Antibody Fv variants against Dictyostelium discoideum autophagy-related protein 8

Target, autophagy-related protein 8: MVHVSSFKNDHPLDKRREVAERIRSKYLDRIPVIVEKAPRSDAPDIDKKKYLVPADITVGKFVYEIRKHMTKVSAEKAIYLFVNNTIPPTAALISQIYERYKDEDGFLYITYSGENTFG

Starting Fv: VH: QVQLVQSGAEVKKPGASVKVSCKASGYTFTYYAMNWVRQATGQGLEWMGWIHPDFGFTGYAQKFQGRVTMTRNTSISTAYMELSSLRSEDTAVYYCARMSMPLGSYGDAYWGQGTTVTVSS VL: QSVLTQPPSVSAAPGQKVTISCSGSSSIMRVYPISWYQQLPGTAPKLLIYDNNKRPSGIPDRFSGSKSGTSATLGITGLQTGDEADYYCGTTVSGFIDTLVFGGGTKLTVL

Co-folded model of the target and the binder:
């Protein structure tokens, strides 16, 4: 079964689109991002899923920041981000990822896992 | 007129939690971030974080990360700040404020009347 | 602790002029605009100056702001006893999370 974001299940498309458009028009340097754990991953839960991310930070910087929201993760545990089932380059800017992979609703959906393959 | 009305004073013991409310009127609640700022007696202003009411996006000051939770109820135009694991140094007046910042806006700012939280054994 | 430094107090007589300074690192002061807030005794803060030198509607022109180098200044002319308050400089620092930073505050006494 294809994973459906809990954020998408909780909010209808027309509402998600309206909000994303308002955020993008009002906060030109911010990207609305939803971060969720990959299905069946053993990665720790995250206590914050909704982000207004600076457009000019790298994927690597973003990984560093979201690790702060994970419950009890060791420094050695690898955490991988997936966008459209692909691990984006750590040097890519979030704005570049958004341009390529934003959802039809205007949000960027990112999945995290403790494994480097999306499954 | 923009108005922010906060809940009443609280007395808490160390280790407890407090949840302060801030009811907004006079503007479209979902269009602006709400900031929370506290001030201990005889001390300066300390920014705690912001919440944007659209879907509850937040940004917390590092000092409060893990102890603060900001939420809202858009149907009643009310923002909330909850601080857990209270210590005596958390004794302060807690303000909600609609400020032009963060997120790049300039102009007027509006503050609630403040909520005194006292943490004592 | 505070990235913005203010003198702890200043004083002047009614009718005089006073200035309150706010200093910080070059990486803050050269990049981000400074705001000033007035806090009268027992009240919430009020915005006096934004974007270094602009006044919100309703703030009299005897309140002024400026910024030069690594220092910002709030000027108050024609001091009144009602100006006795705490004054804070503040700024937003952009990063992963936009944060507000306040100076330590300056107590103005009108003698």
């Amino acid at each position: 079964m294809v994973h459906v974001s809990s954020f998408k299940n909780d909010h209808p498309l027309d509402k998600r689109r309206e909000v994303a458009e308002r955020i993008r028009s009002k906060y030109l340097d911010r990207i609305p991002v939803i971060v969720e754990k990959a299905p069946r991953s053993d990665a720790p839960d995250i206590d914050k899923k909704k982000y207004l991310v600076p457009a000019d930070i790298t994927v690597g910087k973003f990984v560093y920041e979201i690790r702060k929201h994970m419950t009890k993760v060791s420094a050695e545990k690898a955490i991988y981000l997936f966008v459209n089932n692909t691990i984006p380059p750590t040097a890519a800017l979030i704005s570049q990822i958004y341009e390529r992979y934003k959802d039809e609703d205007g949000f960027l959906y990112i999945t995290y896992s403790g494994e480097n393959t999306f499954g | 007129q923009v108005q922010l009305v906060q809940s009443g004073a609280e007395v808490k013991k160390p280790g407890a939690s407090v949840k302060v409310s801030c009811k907004a009127s006079g503007y479209t609640f979902t269009y602006y971030a709400m900031n929370w700022v506290r001030q201990a007696t005889g001390q300066g202003l300390e920014w705690m974080g912001w919440i944007h009411p659209d879907f509850g996006f937040t940004g917390y000051a590092q000092k409060f990360q893990g102890r603060v939770t900001m939420t809202r109820n858009t149907s009643i135009s009310t923002a909330y700040m909850e601080l857990s694991s209270l210590r005596s140094e958390d004794t302060a007046v807690y303000y909600c404020a609609r400020m032009s910042m963060p997120l790049g806006s300039y102009g007027d700012a509006y503050w609630g009347q403040g909520t005194t939280v006292t943490v004592s054994s | 602790q505070s990235v913005l430094t203010q003198p702890p107090s200043v004083s002047a007589a009614p009718g005089q002029k006073v200035t309150i300074s706010c200093s910080g690192s070059s990486s803050i002061m050269r990049v981000y605009p400074i705001s000033w807030y007035q806090q009268l005794p027992g009240t919430a803060p009020k915005l006096l100056i934004y974007d270094n030198n602009k006044r919100p509607s309703g703030i009299p022109d005897r309140f002024s702001g400026s910024k030069s180098g690594t220092s910002a200044t709030l000027g108050i002319t024609g001091l009144q006893t009602g100006d006795e308050a705490d004054y804070y400089c503040g700024t937003t620092v952009s990063g992963f999370i936009d944060t507000l930073v306040f100076g330590g505050g300056t107590k103005l006494t009108v003698l």

The site on the target included a helical region bearing F7, H11, V19 and I23, a loop bearing Y27 and D29, and strands bearing R30 and K50 to P54, with I57 and F62 nearby. Binder residues are labelled heavy or light, all others belong to the target, and numbering is sequential along each chain.

Every structure and outcome here was computed, and none rests on a binding measurement. The starting Fv could not be placed reliably on the target.

Variant 1. Heavy F55L with light D98L was predicted to be neutral. Neither this variant nor the start had a dependable pose from which to read contacts, and the start remained the current lead.

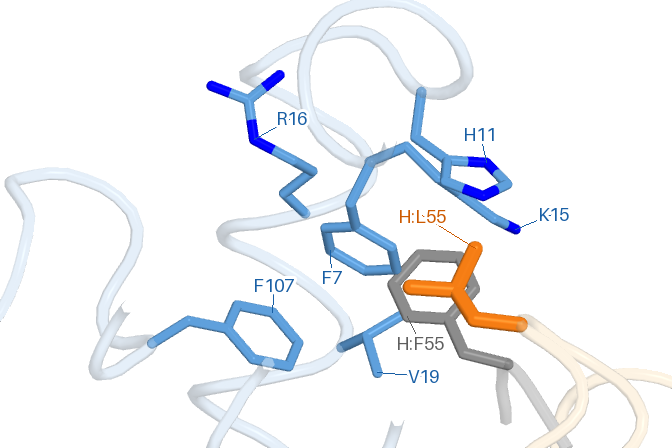
Heavy F55L, with the old side chain gray, the new one orange, and target F7, H11, K15, R16, V19 and F107 blue. These views use one predicted model apiece and draw its polar contacts as dashes; the text counts only contacts that most of the models share.

Variant 2. Heavy T30Y, H52L and F55V were predicted to improve binding greatly, and this became the current lead. A defined pose emerged, with heavy Y30 against target R22 and heavy L52 against Y27. Heavy V55 met F7, H11 and V19 and made a backbone hydrogen bond to K50. Nonpolar packing by CDR-H2 may have helped, but no single edit could be credited.

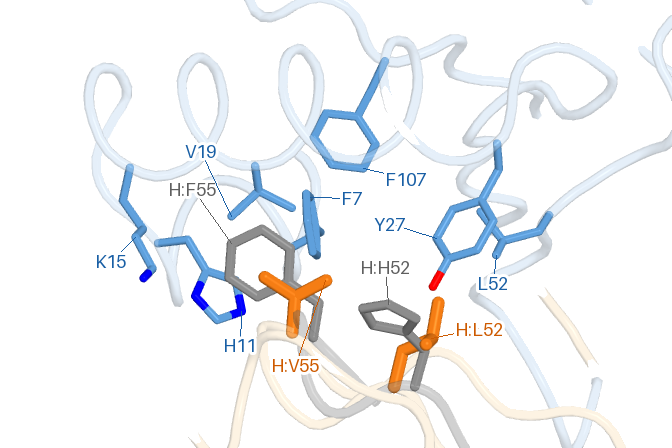
Heavy F55V and H52L with target F7, H11, V19, Y27 and L52.

Variant 3. With heavy D54E, V55K and L103Y, computed binding went down sharply, and the edits were dropped. In the current lead, heavy D54 formed salt bridges with target K15 and R22, and heavy L103 lay against Y27. The variant had no reliable pose. A lysine at heavy 55 probably suited neither the nonpolar patch nor its basic rim.

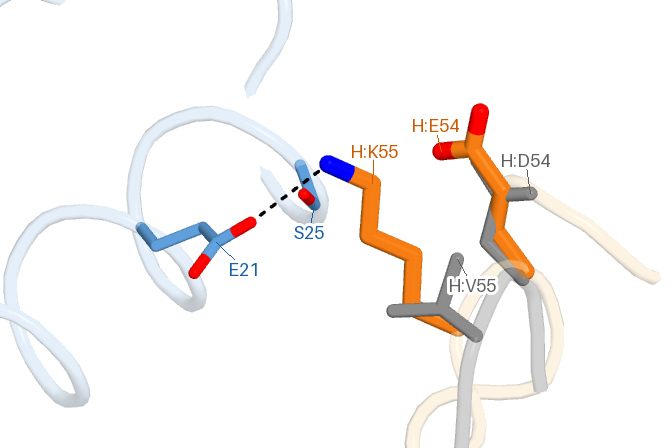
Heavy V55K and D54E near target E21 and S25, with the earlier binder overlaid on the variant's pose.

Variant 4. Heavy F57Y and G59Q with light F96Q were computed to be strongly unfavorable and were not kept. Heavy F57 had nestled among target I23, P32, K50, Y51, L52 and F107, and light F96 in CDR-L3 among Y51, P54, I57, F62 and E65. Adding polarity to both largely hydrophobic patches may explain why the pose became uncertain.

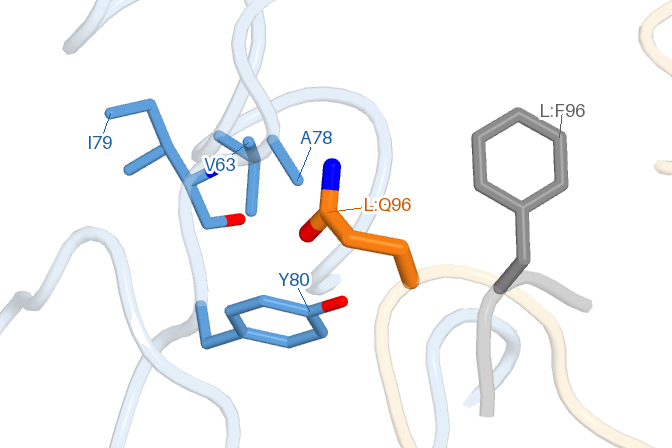
Light F96Q near target V63, A78, I79 and Y80, with the earlier binder overlaid on the variant's pose.

Variant 5. Heavy V55F with light V31R was predicted to be beneficial and became the current lead. The ring kept the valine's contacts and also reached target K15, R16 and F107, suggesting a better-filled pocket. Light R31 formed a salt bridge with D29, where valine had made no lasting contact. Either edit could have offset the losses elsewhere, which included the salt bridge from heavy D54 to K15.

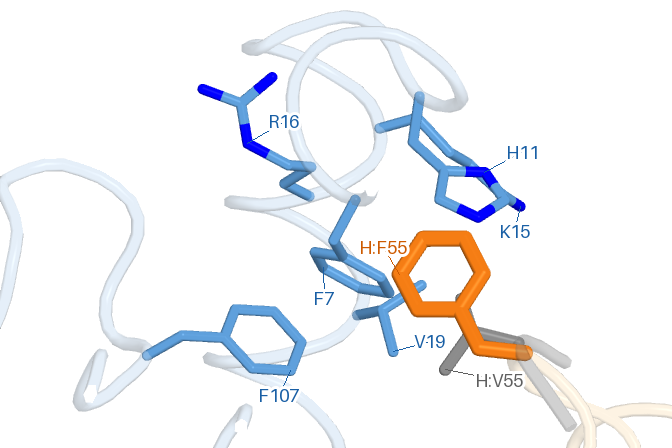
Heavy V55F among target F7, H11, K15, R16, V19 and F107.

Variant 6. Heavy F55Y and Y106R with light I97Q left computed binding about level, so the current lead stood. Heavy Y55 preserved the ring contacts and added a hydrogen bond to the target R16 backbone, and light Q97 gained one to K48. Heavy 106 lost its bond to K26, and light G95 and F96 lost their backbone bonds to R30. Gains and losses may have cancelled.

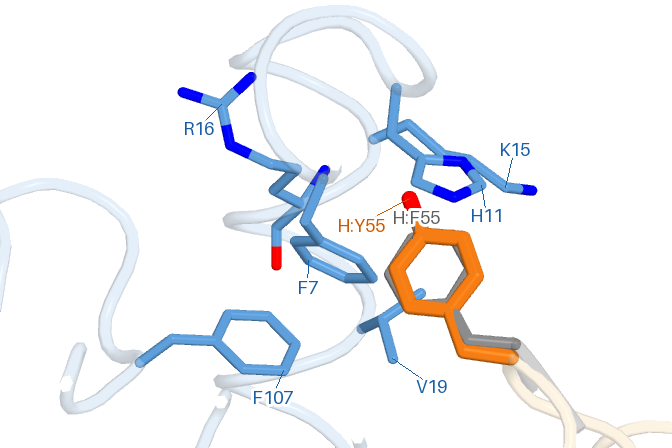
Heavy F55Y among target F7, H11, K15, R16, V19 and F107.

Variant 7. Heavy G56D and G104W with light I97W were predicted to impair binding severely and were discarded. All three original residues had only grazed the target. Heavy D56 now formed a salt bridge with K50, light W97 rested on K48 and Y51, and heavy W104 stayed marginal. Some neighboring contacts shifted, but the contacts did not explain so large a decline.

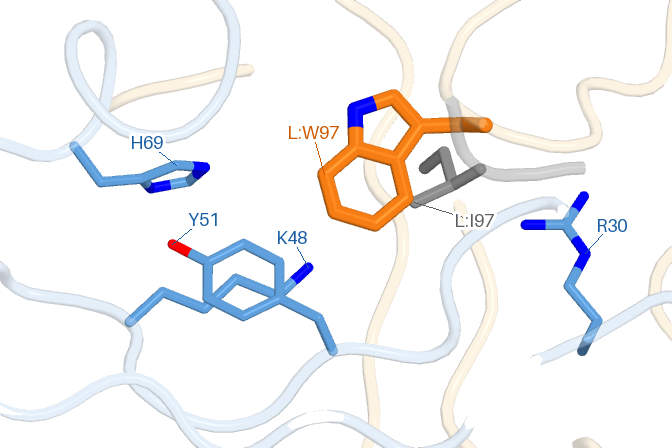
Light I97W with target R30, K48, Y51 and H69.

Variant 8. After heavy G56A, heavy L103R and light D98L, computed binding went up, and all three were carried forward. Light D98 had paired with target R30 but sat close to the like-charged D29. Leucine lay against Y27 and R30, and light S94 gained hydrogen bonds to D29 and R30. Heavy A56 only brushed K50, and heavy R103 gave up the Y27 contact. Relief of repulsion was a plausible cause, though it was not isolated.

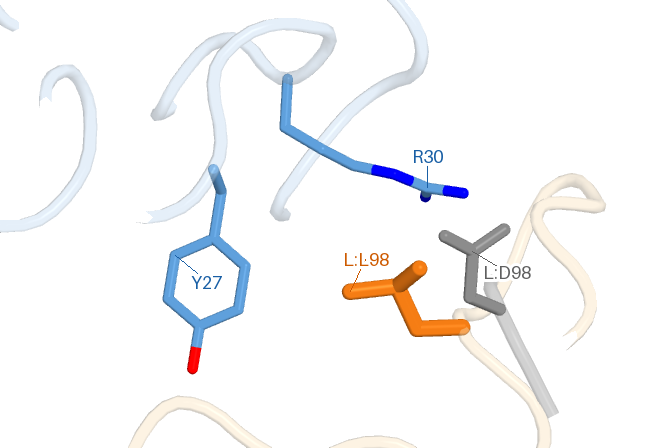
Light D98L beside target Y27 and R30.

Variant 9. Heavy F55N with light G95E and L98E was predicted to be highly deleterious and was set aside. No trustworthy pose remained. Asparagine removed the ring from the target F7 and V19 pocket, while two light residues that had engaged R30 became acidic, possibly inviting repulsion from D29.

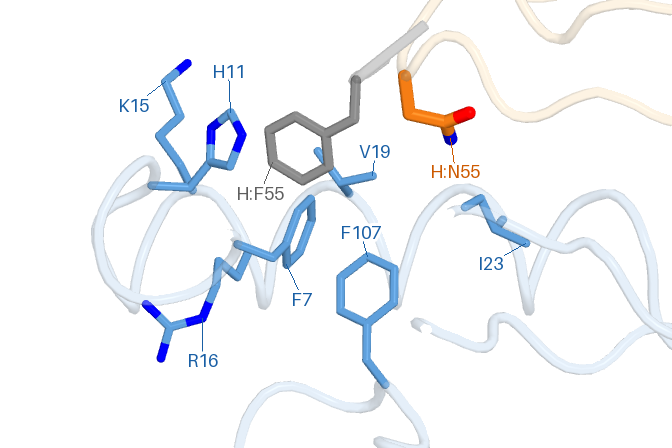
Heavy F55N with target F7, H11, V19, I23 and F107.

Variant 10. Heavy A56Y and light F96Y were computed to be very unfavorable, leaving the current lead in place. The Fv no longer settled into a clear pose. Heavy 56, beside target K50, may have lacked room for a ring, or the patch around I57 and F62 may have accommodated a hydroxyl poorly.

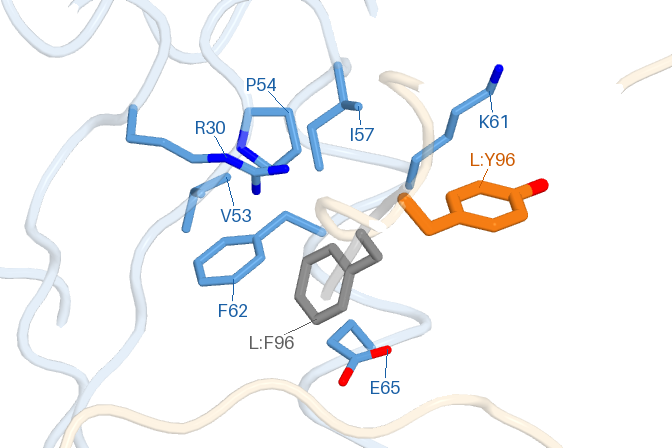
Light F96Y with target R30, P54, I57, F62 and E65.

Variant 11. Heavy F57Q with light S94E and F96M sent computed binding steeply down and was not retained. The edits replaced both phenylalanines touching target Y51, along with the serine bonded to D29 and R30. The resulting pose was unreliable, plausibly because flexible side chains could not reproduce the packing of the rings.

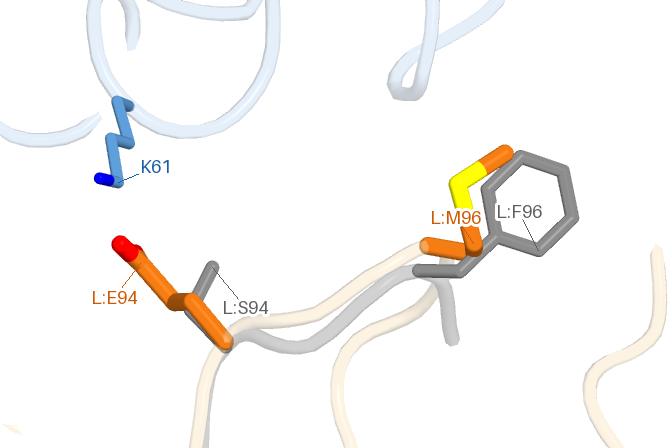
Light F96M and S94E near target K61, with the earlier binder overlaid on the variant's pose.

Variant 12. For heavy F55T and M101Q, the prediction was a large loss of binding, and neither was kept. The pose became uncertain. Heavy M101 had made no consistent target contact, so losing the heavy F55 ring was the more obvious explanation, although methionine might have supported the shape of CDR-H3.

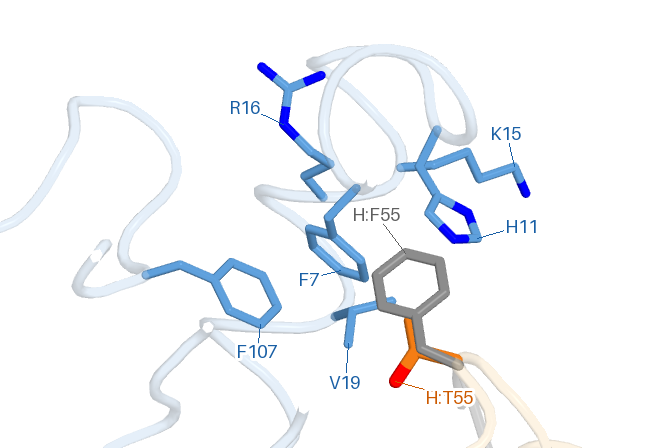
Heavy F55T among target F7, H11, K15, R16, V19 and F107.

Variant 13. Heavy T58E with light S94D and L98A was predicted to be neutral and did not displace the current lead. Heavy E58 kept the backbone hydrogen bond to target K48 and added packing there. Light D94 traded hydrogen bonds for a salt bridge with R30, at the price of sitting near D29. Light A98 lost most of the leucine's contact, and heavy F55 its bond to K50, so the changes apparently balanced.

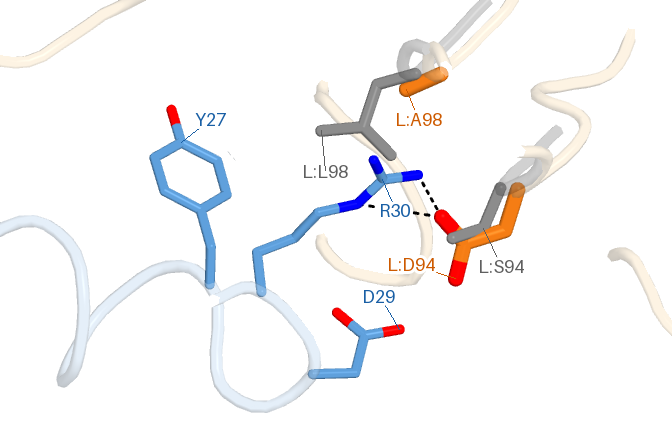
Light S94D and L98A beside target Y27, D29 and R30.

Variant 14. Heavy A33S and F55L with light S94P were predicted to impair binding and were dropped. Heavy L55 still met target F7, H11 and V19 but no longer reached K15, R16 or F107. Light P94 lost the hydrogen bonds to D29 and R30, while heavy 33 skimmed Y27 as before. Reduced pocket filling and the missing hydroxyl could both have contributed.

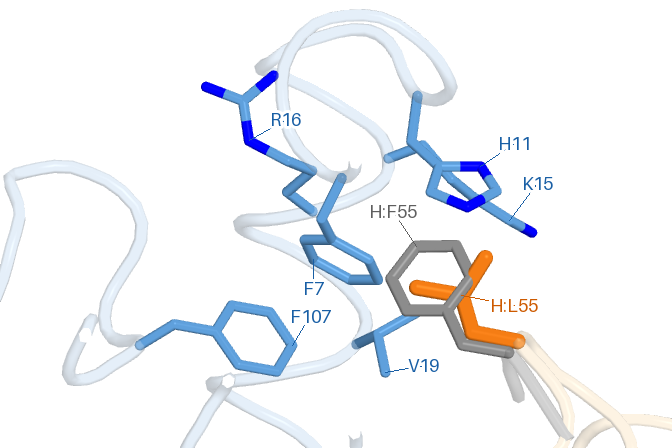
Heavy F55L among target F7, H11, K15, R16, V19 and F107.

Variant 15. Heavy A56Q and light F96R were predicted to be strongly deleterious, and the current lead held. The variant could not be positioned with confidence. Arginine was probably a poor match for target P54, I57 and F62, even with E65 nearby, and extra bulk at heavy 56 may have added to the cost.

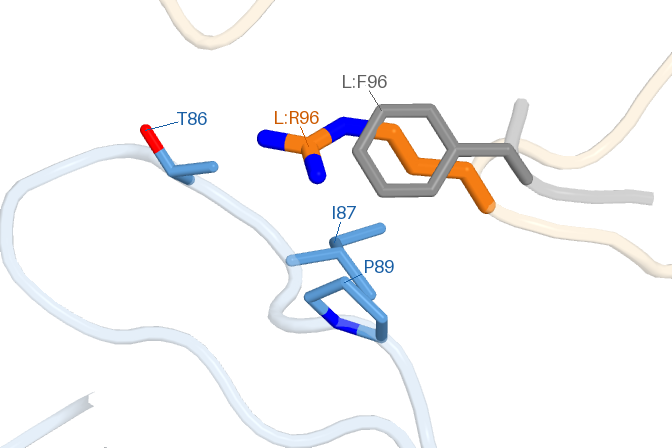
Light F96R near target T86, I87 and P89, with the earlier binder overlaid on the variant's pose.

Variant 16. With heavy F55N, heavy F57D and light L98D, computed binding fell far, and the set was rejected. Polar or acidic groups replaced both CDR-H2 rings bordering target F107 and the leucine on Y27. No dependable pose remained, consistent with the loss of so much hydrophobic surface.

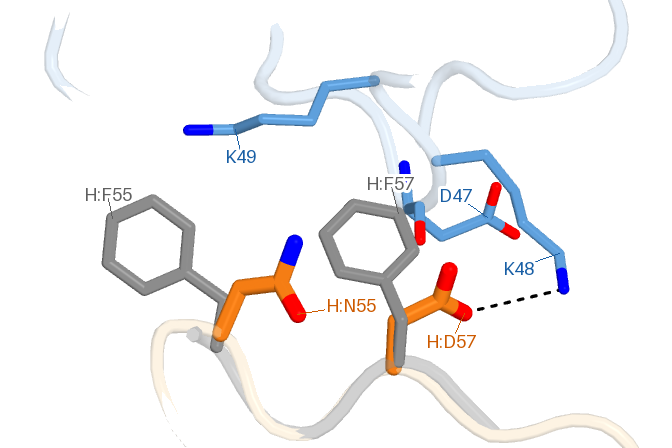
Heavy F57D and F55N near target D47, K48 and K49, with the earlier binder overlaid on the variant's pose.

Variant 17. Heavy A33L with light F96T and L98D was computed to be highly unfavorable and went no further. Heavy L33 gained packing and a backbone hydrogen bond at target Y27, and light D98 formed a salt bridge with R30. Light T96 touched K61 and bonded to E65, but lost Y51, P54, I57, F62 and the backbone bond to R30. The new contacts apparently could not make up for the vacated hydrophobic patch.

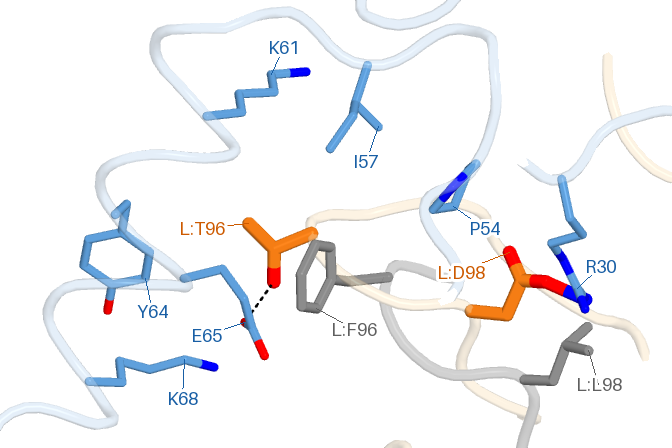
Light F96T and L98D with target R30, P54, I57, K61 and E65.

Variant 18. Heavy Y30T and Y31H were predicted to be slightly beneficial, making this the current lead. In CDR-H1, heavy T30 gave up the tyrosine's contact with target R22. Heavy H31 stopped packing against K26 but kept the backbone bond to it, and added a hydrogen bond to its R22 contact. That bond may account for the small gain, though the edits were not separated.

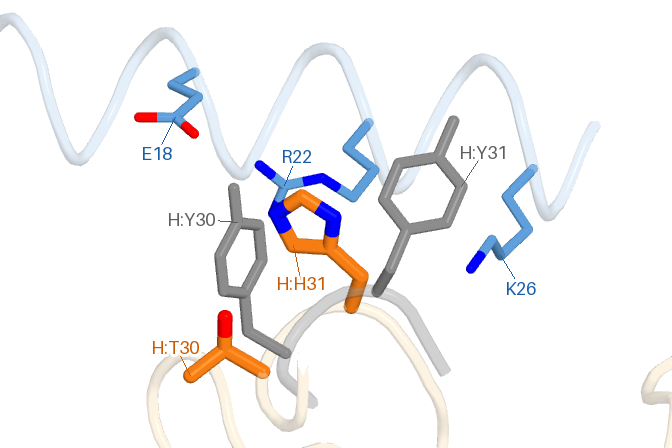
Heavy Y31H and Y30T with target E18, R22 and K26.

Variant 18 was the best design overall, with predicted binding far above that of the start. It carried heavy Y31H, H52L, G56A and L103R and light V31R and D98L, while heavy 30 and 55 had returned to their starting residues.

Final Fv: VH: QVQLVQSGAEVKKPGASVKVSCKASGYTFTHYAMNWVRQATGQGLEWMGWILPDFAFTGYAQKFQGRVTMTRNTSISTAYMELSSLRSEDTAVYYCARMSMPRGSYGDAYWGQGTTVTVSS VL: QSVLTQPPSVSAAPGQKVTISCSGSSSIMRRYPISWYQQLPGTAPKLLIYDNNKRPSGIPDRFSGSKSGTSATLGITGLQTGDEADYYCGTTVSGFILTLVFGGGTKLTVL

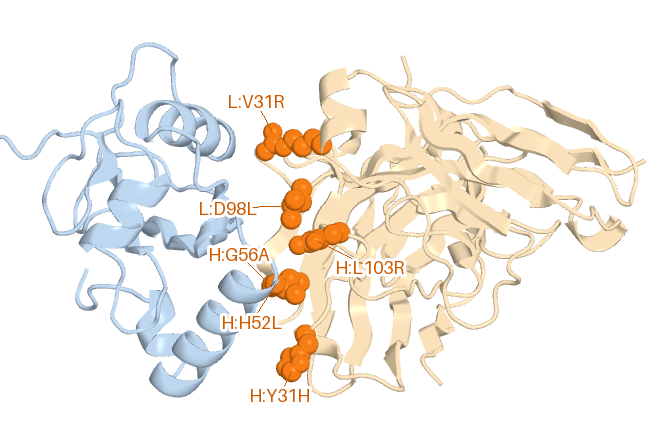
The whole final complex, with the target pale blue, the binder pale orange and side chains that differ from the start as orange spheres.

For this target, the predictions favored three aromatic anchors: heavy F55 among target F7, H11, V19 and F107, heavy F57 against I23, Y51 and L52, and light F96 against P54, I57 and F62. Tyrosine appeared tolerable at heavy 55, and valine or leucine could hold a pose there with less contact. Every variant that replaced heavy F57 or light F96 fared far worse, although always with other edits present. The start already had all three rings, so their surroundings evidently mattered too.

Around the anchors, the favored design placed nonpolar side chains at heavy W50, heavy L52 and light L98, and a small residue at heavy 56. Its polar groups met the charged rim: heavy D54 paired with target K15 and R22, heavy H31 and Y106 bonded to R22 and K26 respectively, and light S94 bonded to D29 and R30. Backbone hydrogen bonds to R30, K48 and K50 completed the interface. The predictions argued against nonaromatic polar or charged residues at the anchors, anything larger than alanine at heavy 56 and, tentatively, an acid at light 98 beside target D29.